A binder for this MaoC-like domain-containing protein from Candidatus Rokubacteria faces a mixed chemical problem. The site combines an exposed strand edge, nonpolar patches and charges of both signs, and any polar group that the binder covers needs a partner to replace the water it loses.

Target sequence: MPGPVEGSGRPITITQERIGRYAEITEDWNPLHVDEAFARTTAFGGVIAHGMLSLNLAWELLREIHGDDGIADIELTVRFKKPVRPGDTVRARVRREADAAGGWEVWIENQAGDAVIAGHARPAP

Starting minibinder, 65 residues: SSDLRSFLNAMRMIAIYDGKTVSLNEVNKIAAKEPDPEFTFRKGKKTKETEKIVEKIEKKIKKLE

Folding the sequences together gives this model.
């Protein structure tokens, strides 16, 4: 069988410092992500990470599998299922889809094994 | 360093929500508001405009390293 059936990226701890660097790089300073006092007033009860911060790990793992040129032909469809909070450890996971040639189940899981982001990657039409 | 490179992957994406292209900052806003939102991502076309944005972000990343 060519290539792996499953794959995992490295776990990364999402610290407030990483969230701050992401905010600076993208200029996304929504206080929900960077202002603890403000975030405590929201339904989240505290700061949450930008959703894209975790999703980027999926693209990194897919790039390892397909190479830089190959990811240009990949379409990733996901749902954001749970917030990621400062101190959470997350990693990307993939598994070949049973009935979709060239397709992968894709998820980001936290330290408790919860999928915070889940979906699939398939060849783009 | 690979951590910062994953940010660069994000900067080259086209995001689609409810059939419309949205910015990556809008993805974060929607993800913070909507229950269980679904997005489709694919690599955007390489243009002079997108490459200038990528270069700006690369400079920011190098300053943080």
């Amino acid at each position: 069988m060519p290539g792996p059936v499953e794959g995992s990226g490295r776990p990364i701890t999402i610290t407030q410092e990483r969230i701050g660097r992401y905010a600076e790089i993208t200029e996304d300073w929504n206080p929900l992500h960077v202002d603890e006092a403000f975030a405590r007033t929201t339904a989240f009860g505290g700061v949450i990470a930008h959703g894209m911060l975790s999703l980027n790990l999926a693209w990194e793992l897919l790039r390892e599998i397909h190479g830089d040129d190959g990811i240009a032909d990949i379409e990733l469809t996901v749902r954001f299922k749970k917030p990621v909070r400062p101190g959470d450890t997350v990693r990307a996971r993939v598994r070949r889809e049973a009935d979709a040639a060239g397709g992968w189940e894709v998820w980001i899981e936290n330290q408790a094994g919860d999928a915070v982001i889940a979906g699939h990657a398939r060849p783009a039409p | 360093s690979s951590d910062l490179r994953s940010f660069l992957n994000a900067m080259r994406m086209i995001a689609i929500y409810d059939g419309k292209t949205v910015s990556l900052n809008e993805v974060n806003k929607i993800a913070a508001k909507e229950p269980d939102p679904e997005f489709t991502f694919r690599k955007g076309k390489k243009t002079k405009e997108t490459e200038k944005i990528v270069e700006k972000i690369e400079k920011k990343i190098k300053k943080l390293e």

The binder's second strand pairs with target residues L76 to F80. Its first helix lies across the target's helices, its second meets target M52, and its third rests against target I25. All structures and binding outcomes described here come from computation rather than experiment.

## Mutant 1: S6G+N9D

In the binder's first helix, S6 touches target E60 and N9 hydrogen-bonds to it. In a word, the prediction for S6G+N9D against the starting design is "better", and both mutations are kept. D9 forms a salt bridge with target R63 and contacts W59, while G6 only grazes the surface. The new charge pair may help, as may the room left by glycine, but their effects cannot be separated.

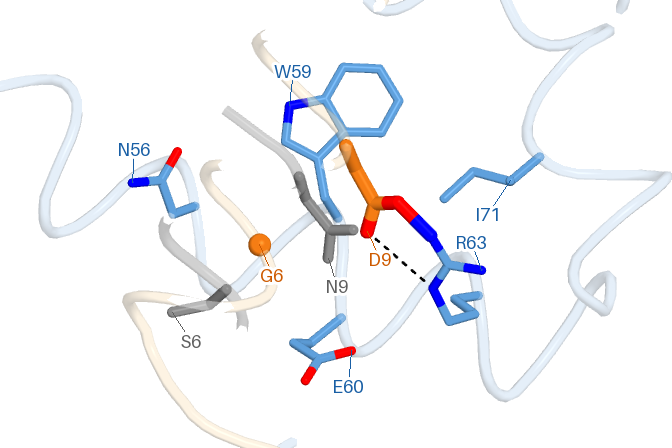
S6G+N9D near target N56, W59, E60, R63 and I71, with old side chains gray, new ones orange and target residues blue. The close-ups each come from a single predicted structure, whose polar contacts are dashed; the description keeps to bonds found in a majority of the models.

## Mutant 2: V27Q+T40A

Binder V27, in the second helix, lies against target M52 and F80; T40, in the second strand, touches target E75 and hydrogen-bonds to T77. The V27Q+T40A mutant is expected to bind far less avidly than the best design so far, and is dropped. Q27 loses F80 and A40 loses the hydrogen bond. Either loss could be costly, as could a polar amide on a nonpolar patch.

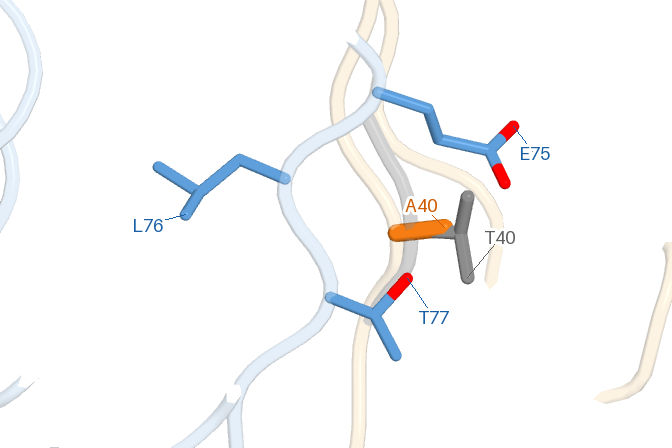
T40A beside target E75, L76 and T77.

## Mutant 3: N28V+F39M

Binder N28, in the second helix, contacts target H50 and M52 and hydrogen-bonds to the backbone of G51 and M52. Binder F39 pairs with target V78 and touches F80. N28V+F39M versus the best design so far: far weaker predicted binding, so neither is kept. M39 preserves both strand contacts, whereas V28 scarcely reaches the target. The lost amide hydrogen bonds are the likelier cause, though neither mutation is tested alone.

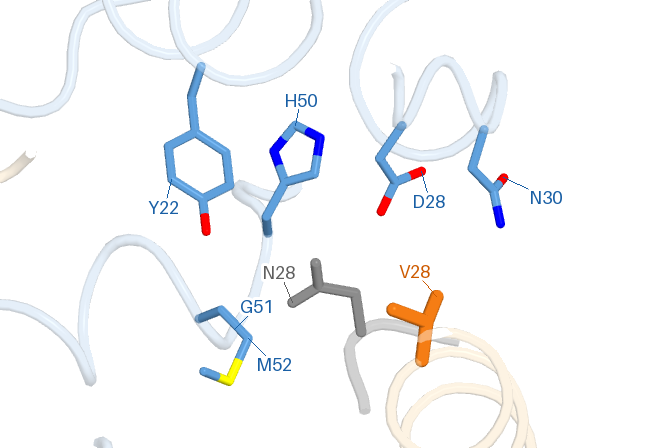
N28V among target Y22, D28, N30, H50, G51 and M52.

## Mutant 4: V27Y

This mutation replaces only the binder valine that spans target M52 and F80. With V27Y in place, the target is predicted to be engaged far worse than by the best design so far, and valine stays. Y27 retains M52 but loses F80, and nearby binder N25 lets go of target T26 and D28. Glutamine also loses F80, suggesting that this space suits a compact nonpolar group.

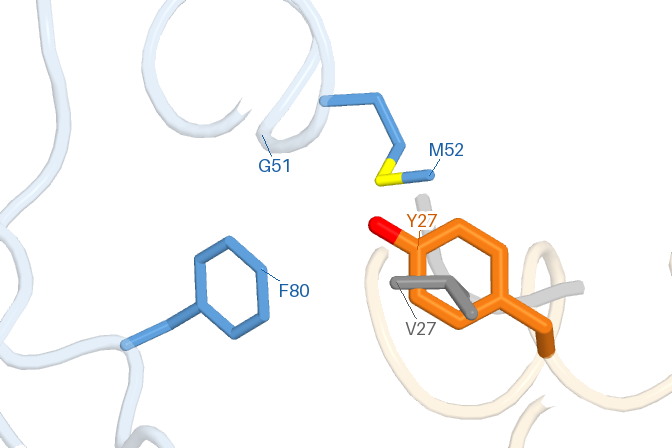
V27Y beside target G51, M52 and F80.

## Mutant 5: P37F+T40G

Binder loop residue P37 rests on target F80 and shares a backbone hydrogen bond with it, while binder T40 bonds to target T77. The one-word prediction for P37F+T40G is "worse", and the pair is dropped. Both new residues make only glancing contact, and binder D36 takes over the bond to F80. Removing proline and introducing glycine may each loosen the paired segment.

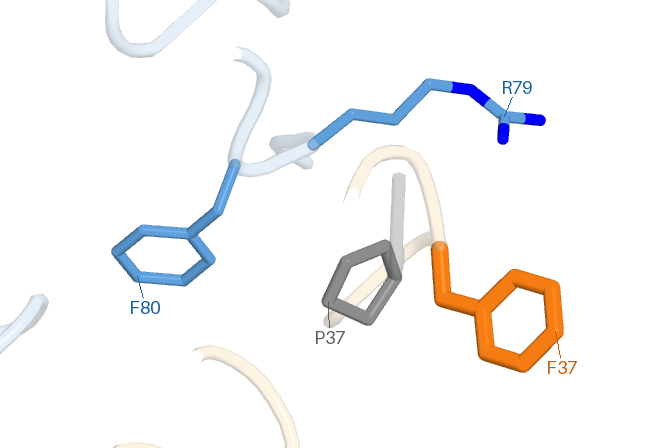
P37F beside target R79 and F80.

## Mutant 6: M13K

Binder M13, in the first strand, leans on target W59. The M13K mutant is expected to bind more avidly than the best design so far, and is carried forward. K13 still touches W59 and adds hydrogen bonds to the target backbone at I71, A72 and I74. Its methylene chain probably stands in for methionine while its ammonium group satisfies exposed carbonyls.

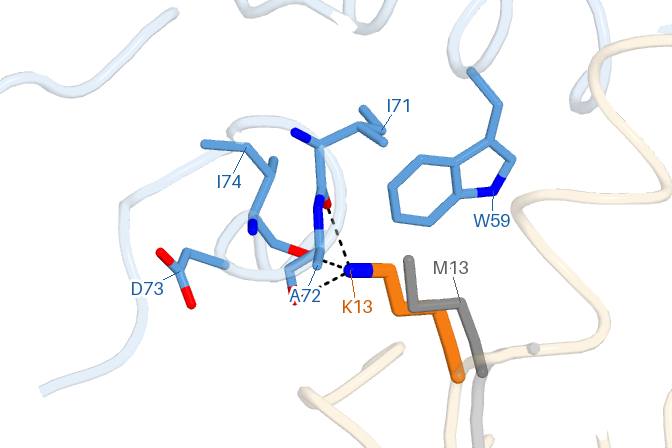
M13K with target W59, I71, A72, D73 and I74.

## Mutant 7: P37I+K43Y

Binder P37 sits on target F80. At the other end of the second strand, binder K43 touches target E75 and A124 and forms a salt bridge with D73. P37I+K43Y versus the best design so far: far weaker in prediction, and discarded. I37 hardly meets the target, and Y43 contacts only target A72. Losing the proline's fit, the charge pair or both could explain the decline.

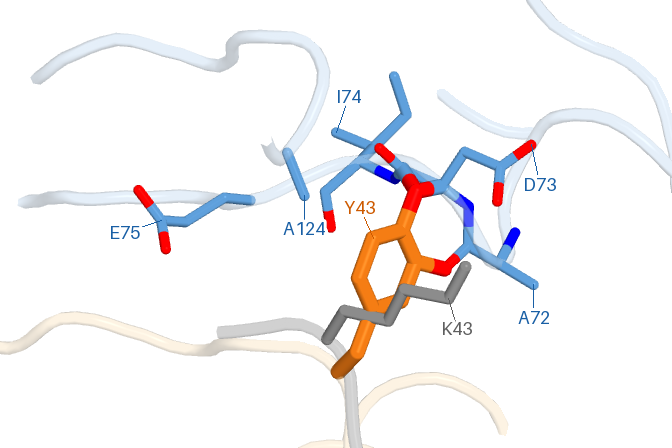
K43Y near target A72, D73, I74, E75 and A124.

## Mutant 8: D3E

Binder D3, early in the first helix, touches target I12 and forms a salt bridge with R18. With D3E in place, modelled engagement is better than for the best design so far, and the mutation is kept. E3 preserves the bridge, reaches target L53 and hydrogen-bonds through its backbone to target N56. The extra methylene plausibly lets it hold the charge pair while settling against neighbouring surface.

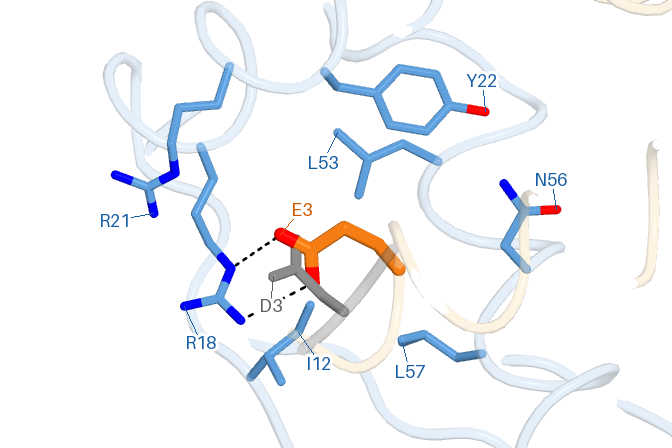
D3E among target I12, R18, R21, Y22, L53, N56 and L57.

## Mutant 9: E38Y

Binder E38, in the second strand, lies over target T77 and R79, forming a salt bridge with the latter. Summed up in a word, the predicted effect of E38Y is neutral, so glutamate stays. Y38 covers both residues without the bridge, which suggests that this charge pair contributes little.

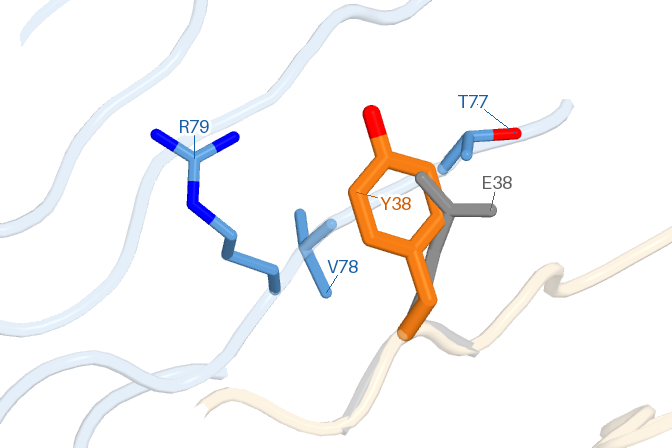
E38Y over target T77, V78 and R79.

## Mutant 10: K60M

Binder K60, in the third helix, touches target I25, bonds to the E24 backbone and pairs with the charge of E27. The K60M mutant is expected to bind about as well as the best design so far, and is not adopted. M60 keeps only the I25 contact. Lysine's polar interactions may do little more than repay the cost of shedding water.

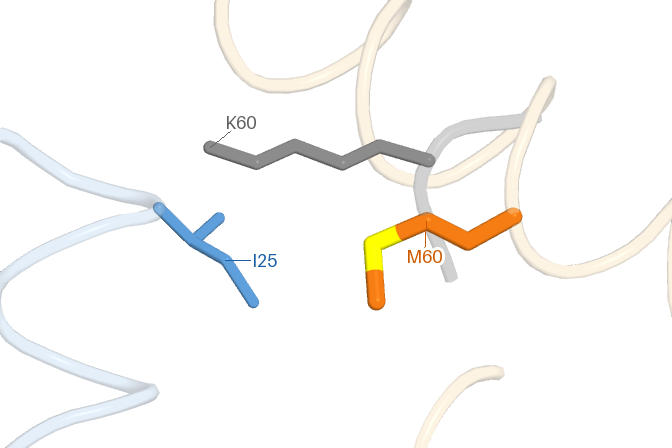
K60M beside target I25, with the old binder laid onto the new pose.

## Mutant 11: E38I

A branched hydrocarbon replaces the binder glutamate over target T77 and R79. E38I versus the best design so far: roughly equivalent in prediction, and not retained. I38 touches only R79 and forms no salt bridge. Isoleucine's preference for strands may offset any small loss.

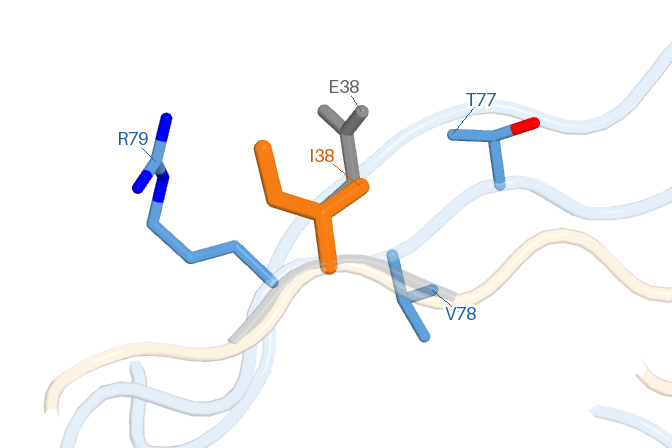
E38I over target T77, V78 and R79.

## Mutant 12: L64V

Binder L64, near the end of the third helix, contacts target R21, E24 and I25. With L64V in place, the target is predicted to be engaged about as well as by the best design so far, and leucine stays. The shorter V64 keeps R21 and I25, so the E24 contact appears dispensable.

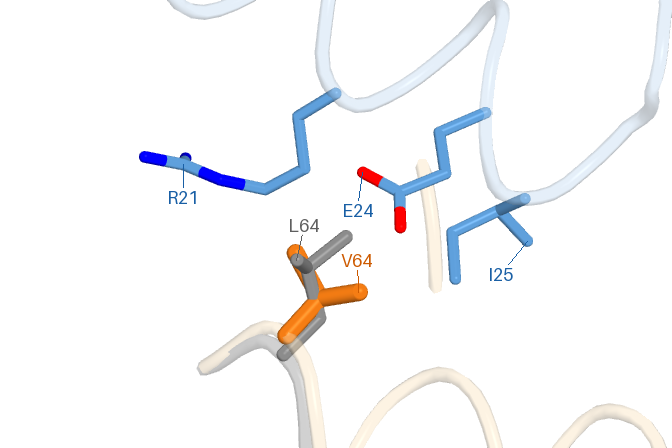
L64V against target R21, E24 and I25.

## Mutant 13: E38S

Binder E38, with its reach across target T77 and R79, gives way to a small polar residue. In a word, E38S is computed to be neutral, and the design stays unchanged. S38 trades those contacts for a hydrogen bond to the target's V78 backbone. Side-chain bulk seems no more necessary here than charge.

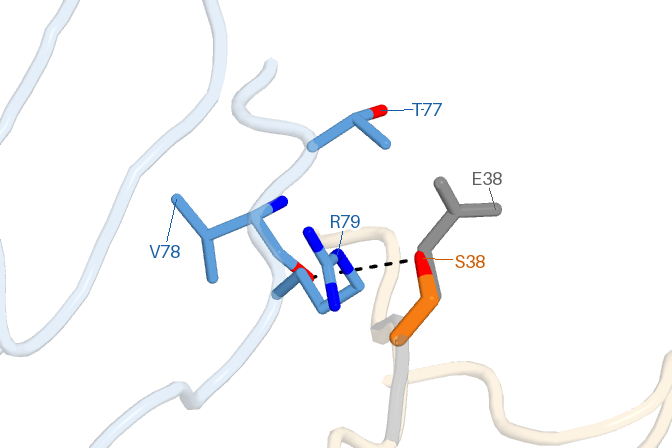
E38S beside target T77, V78 and R79.

## Mutant 14: R5K

Binder R5, in the first helix, forms a salt bridge with target E60. The R5K mutant is predicted to bind much as the best design so far does, and arginine remains. K5 only brushes E60, so the bridge is probably worth little, as is common where water competes for charges.

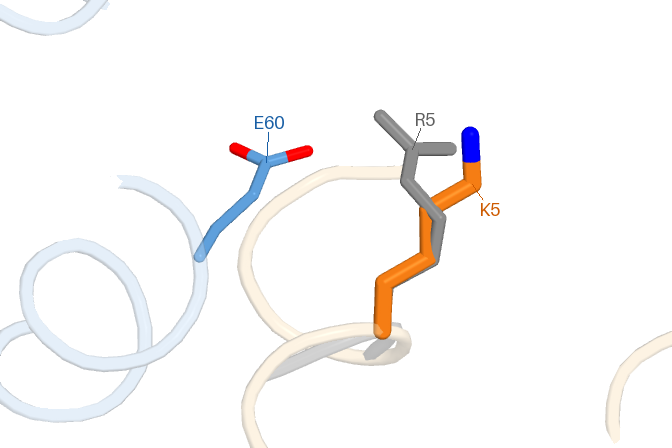
R5K near target E60.

## Mutant 15: E38V

Valine takes the place of binder E38, the neighbour of target T77 and charge partner of R79. E38V versus the best design so far: about equivalent in computed binding, and not adopted. Like isoleucine, V38 simply touches R79. The tolerance of such varied residues suggests that this stretch depends more on the flanking backbone bonds.

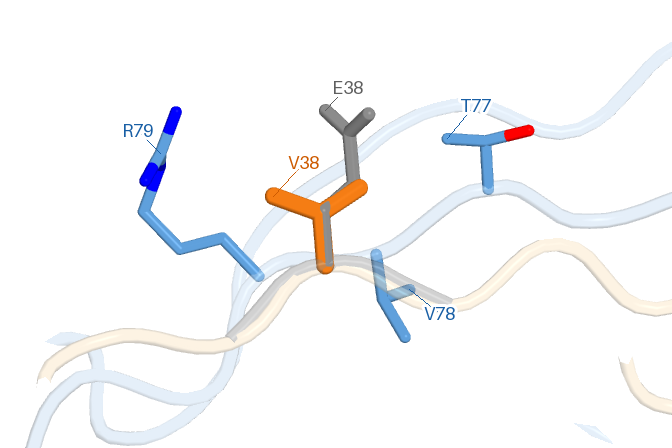
E38V over target T77, V78 and R79.

## Mutant 16: G6V+L64F

Binder G6 skims target N56, W59 and E60, while binder L64 rests on target R21, E24 and I25. With G6V+L64F in place, predicted engagement is far worse than for the best design so far, and both are dropped. F64 keeps leucine's partners and V6 presses against W59 and E60, but binder E3 loses target L53 and N56, and binder L4 loses target Y22. Valine may displace the first helix, yet the neutral K60M loses the same contacts, so they do not settle the cause.

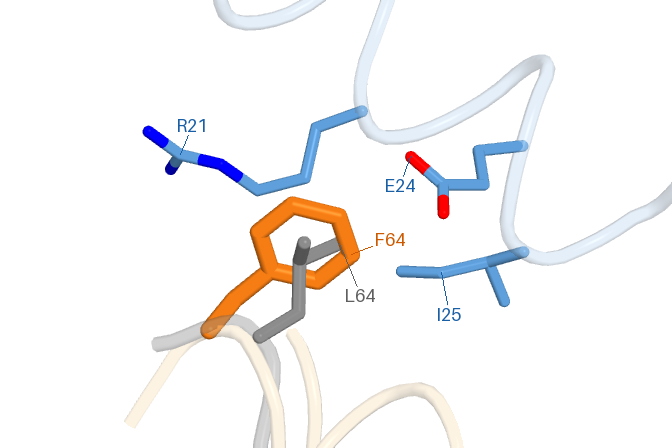
L64F against target R21, E24 and I25.

## What the target wants

The best design overall carries D3E+S6G+N9D+M13K and is predicted to bind far better than the start, with a confidently modelled interface.

Final sequence: SSELRGFLDAMRKIAIYDGKTVSLNEVNKIAAKEPDPEFTFRKGKKTKETEKIVEKIEKKIKKLE

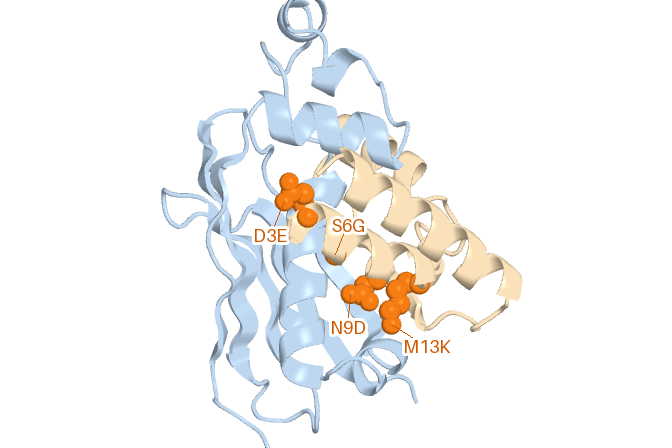
The final complex, with the target pale blue, the binder pale orange and side chains that differ from the start as orange spheres.

The predictions favor a binder strand paired with target L76, V78 and F80, with binder F39 and F41 covering the adjacent nonpolar surface. Single mutations give the clearest preferences on the binder: compact, nonpolar valine at 27, lysine at 13 to reach the target backbone, and glutamate over aspartate at 3, beside target R18. Paired mutations suggest, less firmly, keeping the binder's small G6, acidic D9, hydrogen-bonding N28 and T40, rigid P37 and cationic K43.

Binder position 38 is permissive, and K5, M60 and V64 are tolerated, so not every salt bridge needs preserving. The predictions disfavor glutamine or tyrosine at 27, and combinations that remove the amide at 28, replace the proline at 37 or add bulk at both 6 and 64.